# Mutations in an antibody Fv modelled against a Sphingopyxis DUF1971 protein

An arginine with a long, positively charged side chain marked the site on the target, a DUF1971 domain-containing protein from Sphingopyxis. In the starting antibody Fv, it met both a serine and an aspartate of the light chain. All structures and effects on binding described here were computed, and none was measured.

Target: MRGARLPDDCAAYRRLGPFTTATLPPGLLRAHALKPGCCGLATIAAGHIGIVWEDAPDRSIRLGAGDNIVIAPERRHHIAVDGEFTLEIGLNRQSESAVVESAAAKA

Starting design: VH: EVQLVESGGGLVQPGGSLRLSCAASGFTFSSYYMTWVRQAPGKGLEWVSYIQPSGRYTYYADSVKGRFTISRDNSKNTLYLQMNSLRAEDTAVYYCARIVVTPKKWASDVWGQGTLVTVSS VL: DIQMTQSPSSLSASVGDRVTITCQASQDIDRSLNWYQQKPGKAPKLLIYDASSLETGVPSRFSGSGSGTDFTFTISSLQPEDIATYYCQQVWFNDLTFGQGTKVEIK

Backbone model:
Amino acid sequence: MRGARLPDDCAAYRRLGPFTTATLPPGLLRAHALKPGCCGLATIAAGHIGIVWEDAPDRSIRLGAGDNIVIAPERRHHIAVDGEFTLEIGLNRQSESAVVESAAAKA
Amino acid sequence: EVQLVESGGGLVQPGGSLRLSCAASGFTFSSYYMTWVRQAPGKGLEWVSYIQPSGRYTYYADSVKGRFTISRDNSKNTLYLQMNSLRAEDTAVYYCARIVVTPKKWASDVWGQGTLVTVSS
Amino acid sequence: DIQMTQSPSSLSASVGDRVTITCQASQDIDRSLNWYQQKPGKAPKLLIYDASSLETGVPSRFSGSGSGTDFTFTISSLQPEDIATYYCQQVWFNDLTFGQGTKVEIK
């Protein structure tokens, strides 16, 4: 399931990217997490990436052009790369302490 | 034994060029990211450049961008740094190092002993 | 560009003392921080990666902690062979920046 939406109480505060295979920061290839109260909206404009959840690595998700995913606060993950891509990440701040899992991870 | 050995340092005039080499042995060179790090006399470490295993993607510090080119020859297990338009502030010991890359580690675990580049009139 | 600031620039301590060095990143780097030791006339040696993970063969008196922007490196009981300059390095961004270094000496 794709096309996840941010909670109504989330507001965008920063845009990262667009990133390509050539420009992706090394930190995104390593296990990391968003701060409490911060969720991410990853949007794939071209190509493919994988999202690997450190708490469930066998449930990794492959995303292609036109897909997006919501990354919940504090959930450790990394990006897996196996080709060319274009990725944009929107950082969003929740007004309340609510964890929102992506529709792709839940559905 | 995993080893990295730098060579090609020396004395060069400002505006000149120099090519450094780093010979690798004891590991599968083509599987590792590689980096150059320099240290001016009496100063700290300064990252210069790194290169992906295939050699296709390269990255540079702003201080050397446009003047230095990192490259590798995986068939010869050798890393290179072509340095052009050299300046006095490029005077340093140049180290090569390999970078271990996994989801939990991005770190230079093996270093060469360095080669000295002196840029002086 | 990311800035990495170490404190102090130098310190003197007695054998057996606890030594603490801090490293501050100008931007959030998660745990993407390494610590290196460099003895005079020698190449740097990796001690700690991923902020707190001890490299194989490194004595357990060395430790690291922190995430985000503030990191700490500790030598629990300083030994004579620990005289060196210590560097942090961020590896979140593509410009793999080092701190300025901290010189540790014996009183």
């Amino acid at each position: 399931m794709r096309g996840a939406r941010l909670p109504d109480d989330c507001a965008a505060y920063r845009r990262l990217g667009p990133f390509t295979t050539a420009t992706l920061p090394p930190g995104l290839l390593r296990a990391h997490a968003l701060k409490p109260g911060c969720c991410g909206l990853a949007t794939i404009a071209a190509g493919h990436i994988g999202i690997v959840w450190e708490d469930a690595p066998d449930r990794s998700i492959r995303l292609g052009a036109g897909d997006n995913i919501v990354i919940a606060p504090e959930r450790r993950h990394h990006i897996a790369v196996d080709g060319e891509f274009t990725l944009e990440i929107g950082l969003n701040r929740q007004s309340e302490s609510a964890v929102v899992e992506s529709a792709a991870a839940k559905a | 034994e995993v080893q990295l050995v730098e060579s090609g340092g020396g004395l060069v005039q400002p505006g000149g060029s120099l090519r450094l080499s780093c010979a690798a042995s004891g590991f599968t060179f083509s599987s590792y990211y590689m980096t150059w790090v320099r240290q001016a006399p009496g100063k700290g470490l300064e990252w210069v450049s790194y290169i992906q295993p295939s050699g296709r993607y390269t990255y540079y510090a702003d201080s050397v961008k446009g003047r230095f080119t990192i490259s590798r020859d995986n068939s010869k297990n050798t890393l290179y740094l072509q340095m052009n338009s050299l300046r006095a502030e490029d005077t340093a010991v140049y180290y090569c190092a390999r970078i271990v890359v996994t989801p939990k580690k991005w770190a230079s675990d093996v270093w060469g002993q360095g080669t000295l580049v002196t840029v002086s009139s | 560009d990311i800035q990495m600031t170490q404190s102090p620039s130098s310190l003197s301590a007695s054998v057996g003392d606890r030594v603490t060095i801090t490293c501050q990143a100008s931007q959030d780097i998660d745990r993407s921080l390494n610590w290196y030791q460099q003895k005079p006339g020698k190449a740097p040696k990796l001690l700690i990666y991923d902020a707190s993970s001890l490299e194989t063969g490194v004595p357990s008196r060395f430790s690291g902690s922190g995430s985000g922007t503030d990191f700490t490196f500790t030598i629990s009981s300083l030994q004579p062979e620990d005289i060196a300059t210590y560097y942090c390095q961020q590896v979140w961004f593509n410009d793999l920046t080092f701190g300025q270094g901290t010189k540790v000496e014996i009183k």

Numbering is sequential along each chain, and residues labelled heavy or light belong to the binder. Each variant was built on, and compared with, the working design, meaning the best obtained up to that point.

## 1. Heavy Pro103Asp + light Ser32Asn

As a result of heavy Pro103Asp + light Ser32Asn, much predicted affinity was lost. Heavy Pro103, in CDR-H3, had packed against target His78 and shared a backbone hydrogen bond with target Ala31, while light Ser32 had bonded to that arginine, target Arg30. The variant could not be placed reliably and was dropped. Losing proline's rigidity may have contributed.

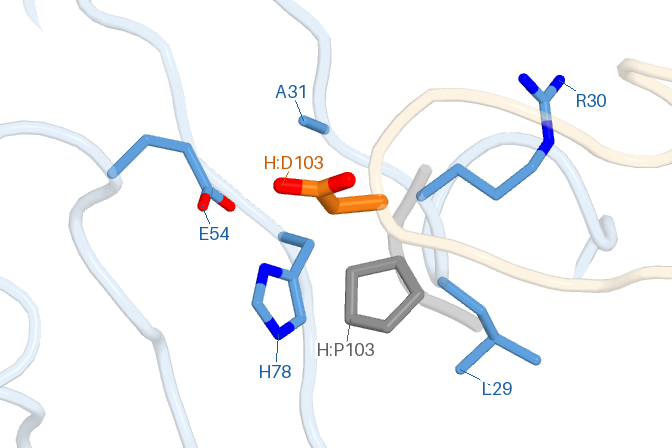
Heavy Pro103Asp near target Arg30, Ala31 and His78, with the old side chain gray, the new one orange and target residues blue. Throughout, dashed lines are the polar contacts of just the one model drawn; only those that persist from model to model count as bonds in the text.

## 2. Heavy Arg56Lys + Thr58Ala

Heavy Arg56Lys + Thr58Ala produced predicted binding about equivalent to that of the working design. In CDR-H2, lysine preserved the salt bridge to target Glu84, suggesting that either positive side chain served. Heavy position 58 made no lasting contact before or after. Neither mutation was kept.

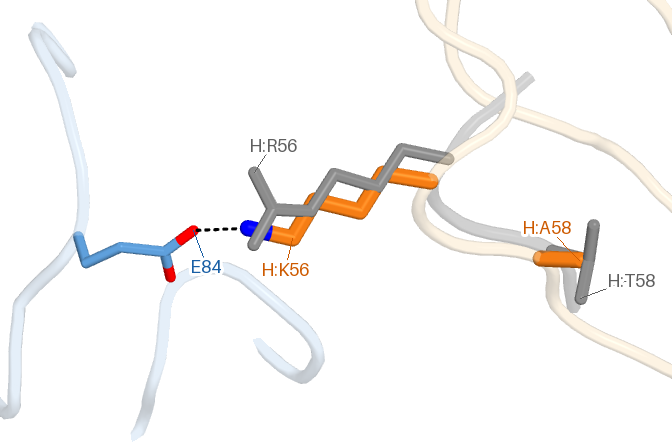
Heavy Arg56Lys + Thr58Ala with target Glu84.

## 3. Heavy Tyr57Thr + light Phe93Tyr

Heavy Tyr57Thr + light Phe93Tyr was predicted to be strongly unfavorable for binding. Heavy Tyr57 had lain against target Thr21 and Ala22 and hydrogen-bonded to target Glu84, whereas light Phe93 had only grazed target Pro25 and Pro26. Threonine was probably too short to replace tyrosine, although no dependable complex emerged to show this. The pair was discarded.

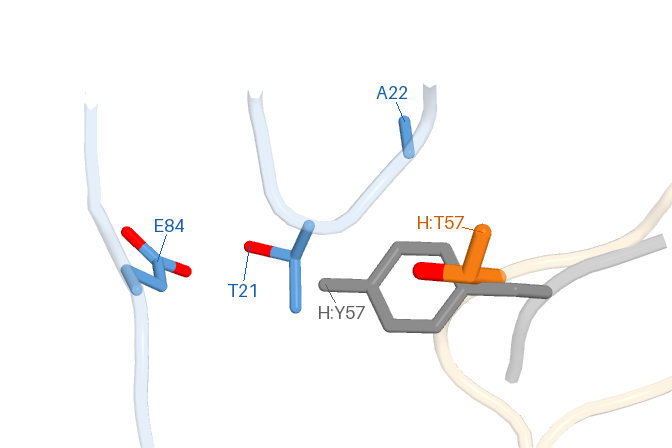
Heavy Tyr57Thr near target Thr21, Ala22 and Glu84.

## 4. Light Asp28Glu + Trp92Phe

The computed effect of light Asp28Glu + Trp92Phe on binding was favorable. Glutamate, in CDR-L1, retained the packing and salt bridge with target Lys35. Phenylalanine, in CDR-L3, kept the backbone hydrogen bond to target Gly27 and the packing on Gly27 and Leu28, but exchanged target His32 for Pro25. Light Val91 also gained a backbone hydrogen bond to target Arg30. The contributions could not be separated, and both mutations entered the working design.

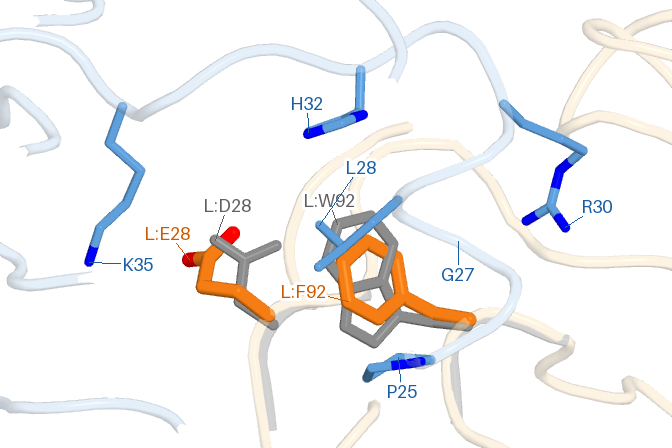
Light Asp28Glu + Trp92Phe with target Pro25, Gly27, Leu28, His32 and Lys35.

## 5. Heavy Tyr50Lys + Tyr59Leu

The predicted affinity of the heavy Tyr50Lys + Tyr59Leu variant came out behind that of the working design. Heavy Tyr59 had packed on target Ala22 and hydrogen-bonded to its backbone; leucine, lacking a polar tip, hardly reached it. Heavy position 50 only brushed target Pro26 with either residue, and the bond from light Val91 to target Arg30 disappeared. Both tyrosines were retained.

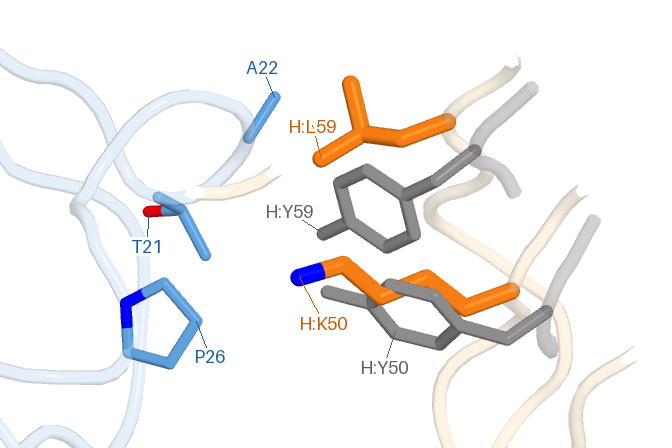
Heavy Tyr50Lys + Tyr59Leu near target Ala22 and Pro26.

## 6. Light Asn94His

With light Asn94His in place, the binder outperformed the working design in predicted binding. Asparagine had bonded to the backbone of target Thr23 and packed on target Pro26. Histidine kept both contacts, added a bond to the target Leu24 backbone and packed on Thr23. Its ring, both flat and polar, apparently suited this exposed stretch of main chain, and it was carried forward.

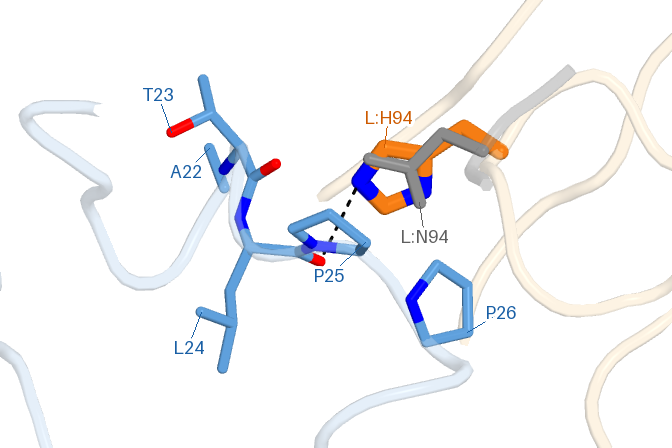
Light Asn94His with target Thr23, Leu24 and Pro26.

## 7. Heavy Gln52Lys

As a result of heavy Gln52Lys, predicted affinity was essentially neither gained nor lost. Lysine reached the backbone of target Thr21, where glutamine had made no stable contact. The new hydrogen bond may only have repaid the cost of ordering a flexible side chain. The working design was unchanged.

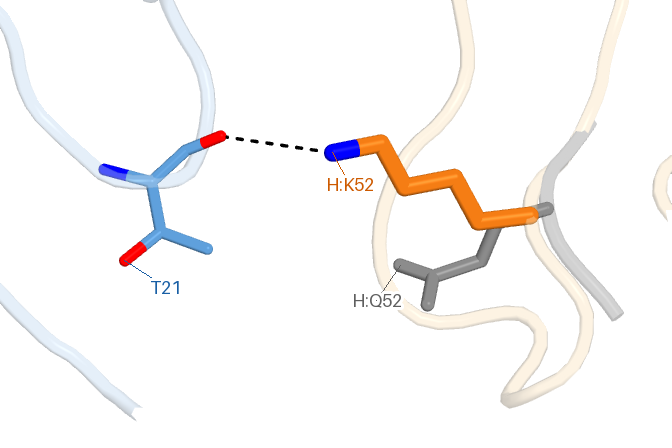
Heavy Gln52Lys beside target Thr21.

## 8. Heavy Lys104Arg + Trp106Phe

Heavy Lys104Arg + Trp106Phe produced tighter predicted binding than the working design. Lysine had merely skimmed target Arg30, whereas arginine formed a salt bridge with target Glu54. Phenylalanine packed on target Pro26 and Arg30, as tryptophan had. The added charge pair was a plausible cause, though it was not tested alone. Both CDR-H3 mutations were adopted.

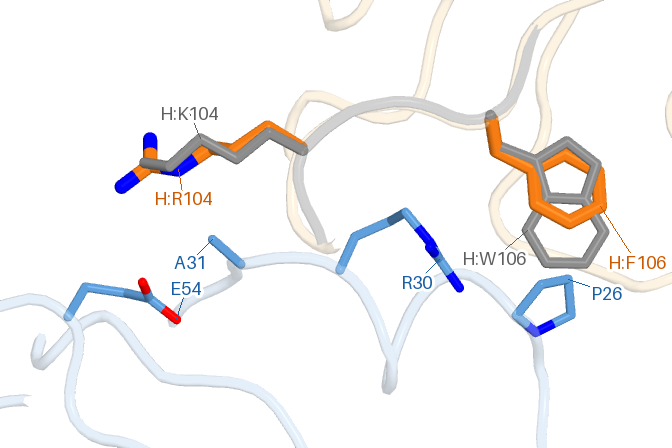
Heavy Lys104Arg + Trp106Phe with target Pro26, Arg30 and Glu54.

## 9. Heavy Tyr57Arg + light Asp30Leu

Heavy Tyr57Arg + light Asp30Leu was highly unfavorable for predicted binding. Besides removing the ring from target Thr21 and Ala22, it replaced an aspartate that had packed on target His32, bonded to the target Ala33 backbone and formed a salt bridge with target Arg76. Leucine could supply neither polar interaction. No credible binding geometry was obtained, and the variant was set aside.

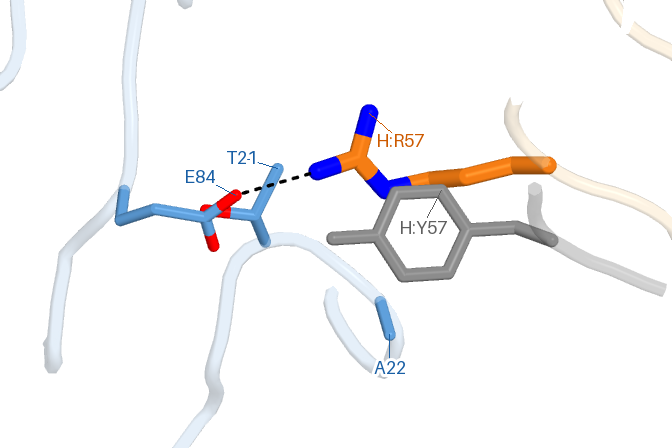
Heavy Tyr57Arg near target Thr21, Ala22 and Glu84.

## 10. Heavy Gln52Lys + heavy Val100Ala + light Phe93Tyr

Heavy Gln52Lys + heavy Val100Ala + light Phe93Tyr had a favorable computed effect on binding. Light Phe93 had scarcely met target Pro26, but tyrosine packed on Lys106 and Ala107 at the target's C-terminus and bonded to the Lys106 backbone. Heavy Lys52 only grazed target Thr21, and heavy position 100 had no persistent contact either way. The tyrosine hydroxyl was thus the likeliest, though unproven, contributor, which also pointed to heavy Tyr57Thr as the liability in variant 3. All three mutations were carried forward.

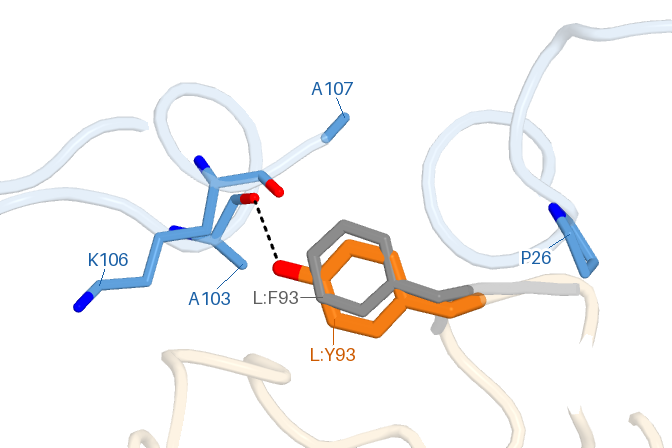
Light Phe93Tyr with target Pro26, Lys106 and Ala107.

## 11. Light Arg31Phe + Tyr93His

The modelled affinity of the light Arg31Phe + Tyr93His variant came out far behind. Phenylalanine packed on target Arg76, which arginine had barely approached, but the shorter histidine lost target Lys106 and Ala107 and only brushed Pro26. Light Gln27 and Glu28 also released target Lys106 and Ser102, respectively. At target Arg30, a bond from light Ser32 replaced one from the heavy Thr102 backbone. Detachment from the target's C-terminal segment may have outweighed the new packing, and neither mutation was kept.

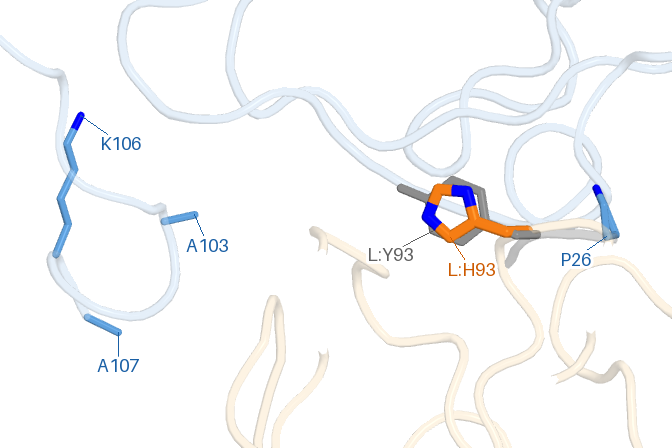
Light Tyr93His near target Pro26, Lys106 and Ala107.

## 12. Light Phe92Trp

With light Phe92Trp in place, the binder roughly matched the working design in predicted binding. The restored tryptophan held target Gly27 and Leu28 and regained His32, while giving up Pro25 and Ala103. Light Gln27 and Glu28 lost their packing on the target's C-terminal segment. Either aromatic residue seemed acceptable, which cautioned against crediting variant 4 to phenylalanine alone. Light Phe92 remained.

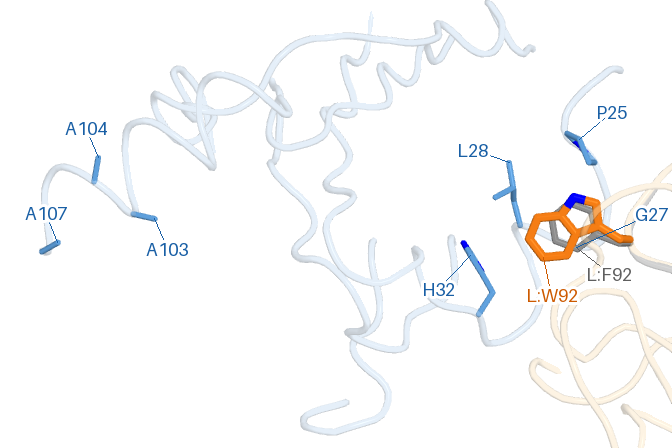
Light Phe92Trp with target Pro25, Gly27, Leu28, His32 and Ala103.

## 13. Heavy Tyr59His + Lys105Tyr

As a result of heavy Tyr59His + Lys105Tyr, predicted affinity fell sharply. Histidine kept the bond to the target Ala22 backbone but no longer packed there, and heavy position 105 stayed marginal to target Arg30. That arginine exchanged heavy Thr102 for light Ser32 and Val91 as partners, and light Gln27 and Glu28 left target Lys106 and Ser102. Together with variant 5, this suggested that tyrosine's ring mattered, although the contacts did not fully explain so large a loss. The pair was dropped.

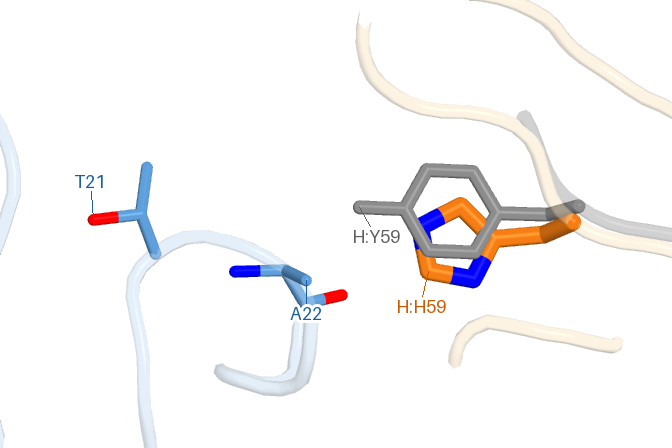
Heavy Tyr59His beside target Thr21 and Ala22.

## 14. Light Ile29Val

Light Ile29Val produced about equivalent predicted binding and was not adopted. The smaller side chain gave up a faint contact with target Ala103. Light Gln27 and Glu28 again lost their C-terminal packing, so those contacts appeared dispensable.

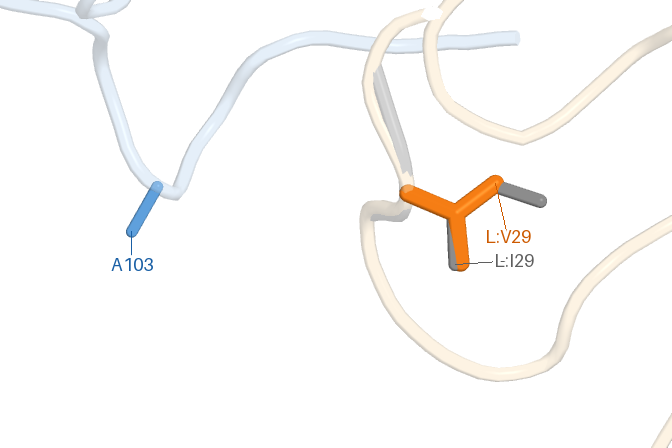
Light Ile29Val near target Ala103.

## 15. Heavy Val101Arg + Pro103Glu

Heavy Val101Arg + Pro103Glu was predicted to be unfavorable for binding. Glutamate preserved proline's contacts with target Ala31 and His78, while heavy position 101 shifted from grazing target Arg30 to grazing Leu29. The surrounding contacts rearranged as in variant 13, and light His94 gained a bond to the target Ala22 backbone. The contacts gave no clear cause, but a more flexible CDR-H3 was one possibility. The working design stood.

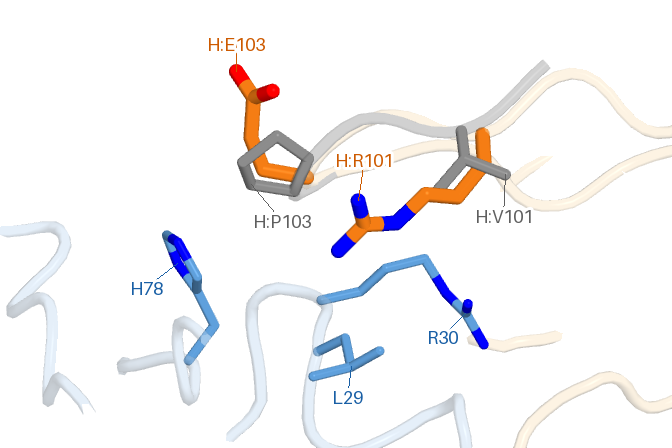
Heavy Val101Arg + Pro103Glu with target Leu29, Arg30 and His78.

## 16. Heavy Tyr57Gln + light Tyr93Arg

The computed effect of heavy Tyr57Gln + light Tyr93Arg on binding was strongly unfavorable. Glutamine still packed on target Ala22 but lost Thr21 and Glu84. Arginine, perhaps ill suited to a neighboring lysine, left target Lys106 and Ala107 and barely met Pro26. Other contacts shifted as in variant 15. Both ends of the site appeared to lose their hold, and the tyrosines were retained.

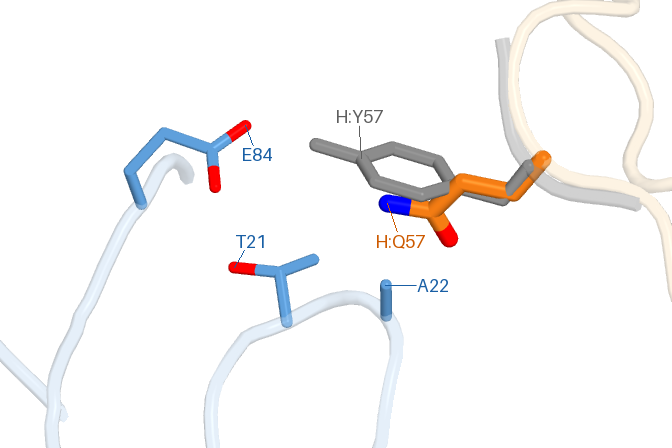
Heavy Tyr57Gln with target Thr21, Ala22 and Glu84.

## 17. Heavy Val101Thr + light Ser32Thr

The predicted affinity of the heavy Val101Thr + light Ser32Thr variant came out about even. Light Thr32 packed on target Arg30, where serine had only brushed Gly27 and Arg30, and heavy position 101 remained peripheral to that arginine. Light Gln27 lost target Lys106. These conservative mutations seemed tolerated but were not kept.

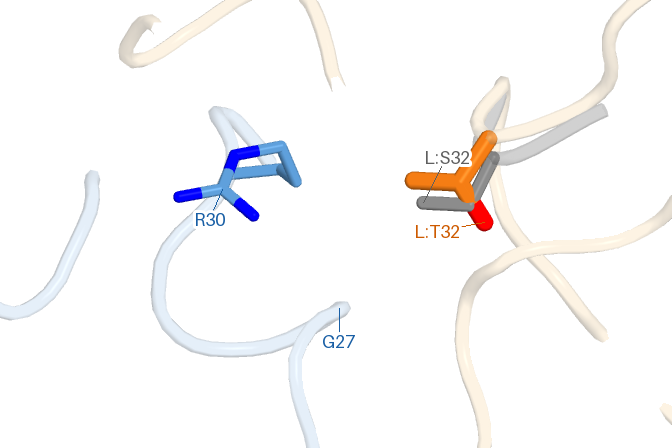
Light Ser32Thr with target Gly27 and Arg30.

## 18. Heavy Tyr57Leu + Thr102Pro + Pro103Leu

With heavy Tyr57Leu + Thr102Pro + Pro103Leu in place, the binder greatly underperformed the working design in predicted binding. Heavy Leu57 packed on target Thr21 and Ala22 but could not bond to Glu84. Heavy Pro102 lost the backbone bond to target Arg30, and heavy Leu103 left target Ala31 and His78 for Leu29. Light Glu28 also released target Ser102. New bonds from light Ser32 and Val91 to target Arg30, and from light His94 to target Ala22, apparently did not compensate. The variant was discarded.

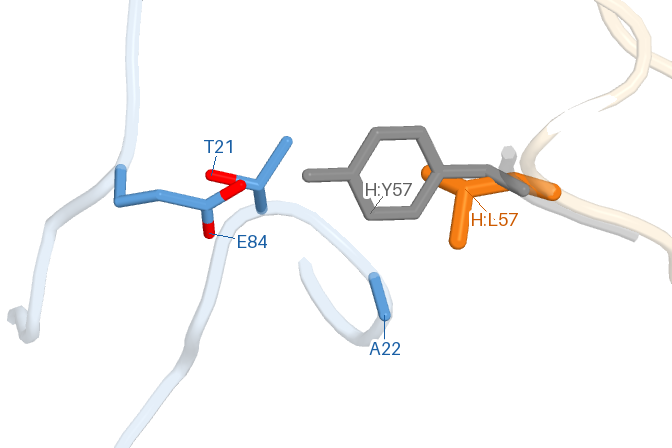
Heavy Tyr57Leu with target Thr21, Ala22 and Glu84.

## The resulting design and the preferences of the site

Variant 10 was the best overall, with a confidently modelled interface and predicted binding far better than at the start. It carried heavy Gln52Lys + Val100Ala + Lys104Arg + Trp106Phe and light Asp28Glu + Trp92Phe + Phe93Tyr + Asn94His.

Final design: VH: EVQLVESGGGLVQPGGSLRLSCAASGFTFSSYYMTWVRQAPGKGLEWVSYIKPSGRYTYYADSVKGRFTISRDNSKNTLYLQMNSLRAEDTAVYYCARIAVTPRKFASDVWGQGTLVTVSS VL: DIQMTQSPSSLSASVGDRVTITCQASQEIDRSLNWYQQKPGKAPKLLIYDASSLETGVPSRFSGSGSGTDFTFTISSLQPEDIATYYCQQVFYHDLTFGQGTKVEIK

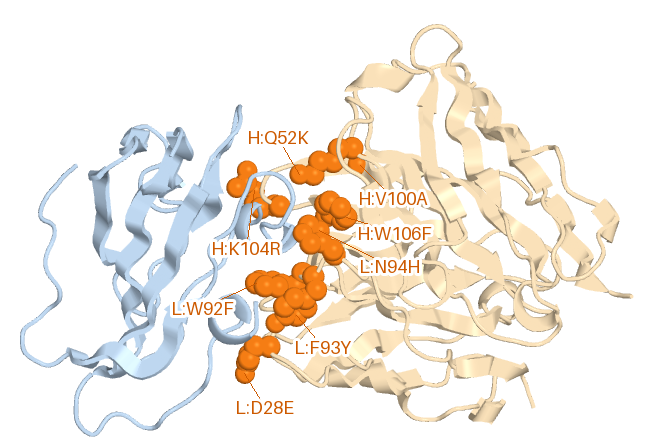
The whole final complex, with the target pale blue, the binder pale orange and side chains differing from the start as orange spheres.

The predictions favored rings that could both pack and hydrogen-bond: heavy Tyr57 and Tyr59 at target Thr21, Ala22 and Glu84, light His94 along target Thr23 to Pro26, and light Tyr93 at target Lys106 and Ala107. Phenylalanine served at heavy 106, against target Pro26 and Arg30, and either phenylalanine or tryptophan at light 92, against target Gly27 and Leu28.

The favored design also matched charges, pairing heavy Arg104 with target Glu54, light Glu28 with target Lys35 and light Asp30 with target Arg76. Heavy Thr102 and Pro103 presented their backbone to target Arg30 and Ala31.

The predictions argued against replacing heavy Tyr57, Tyr59 or Pro103, removing the charge of light Asp30, or placing histidine or arginine at light 93, although each of these was tested only alongside other mutations. Conservative changes at the margins, and an isolated extra hydrogen bond to target Thr21, brought no predicted gain.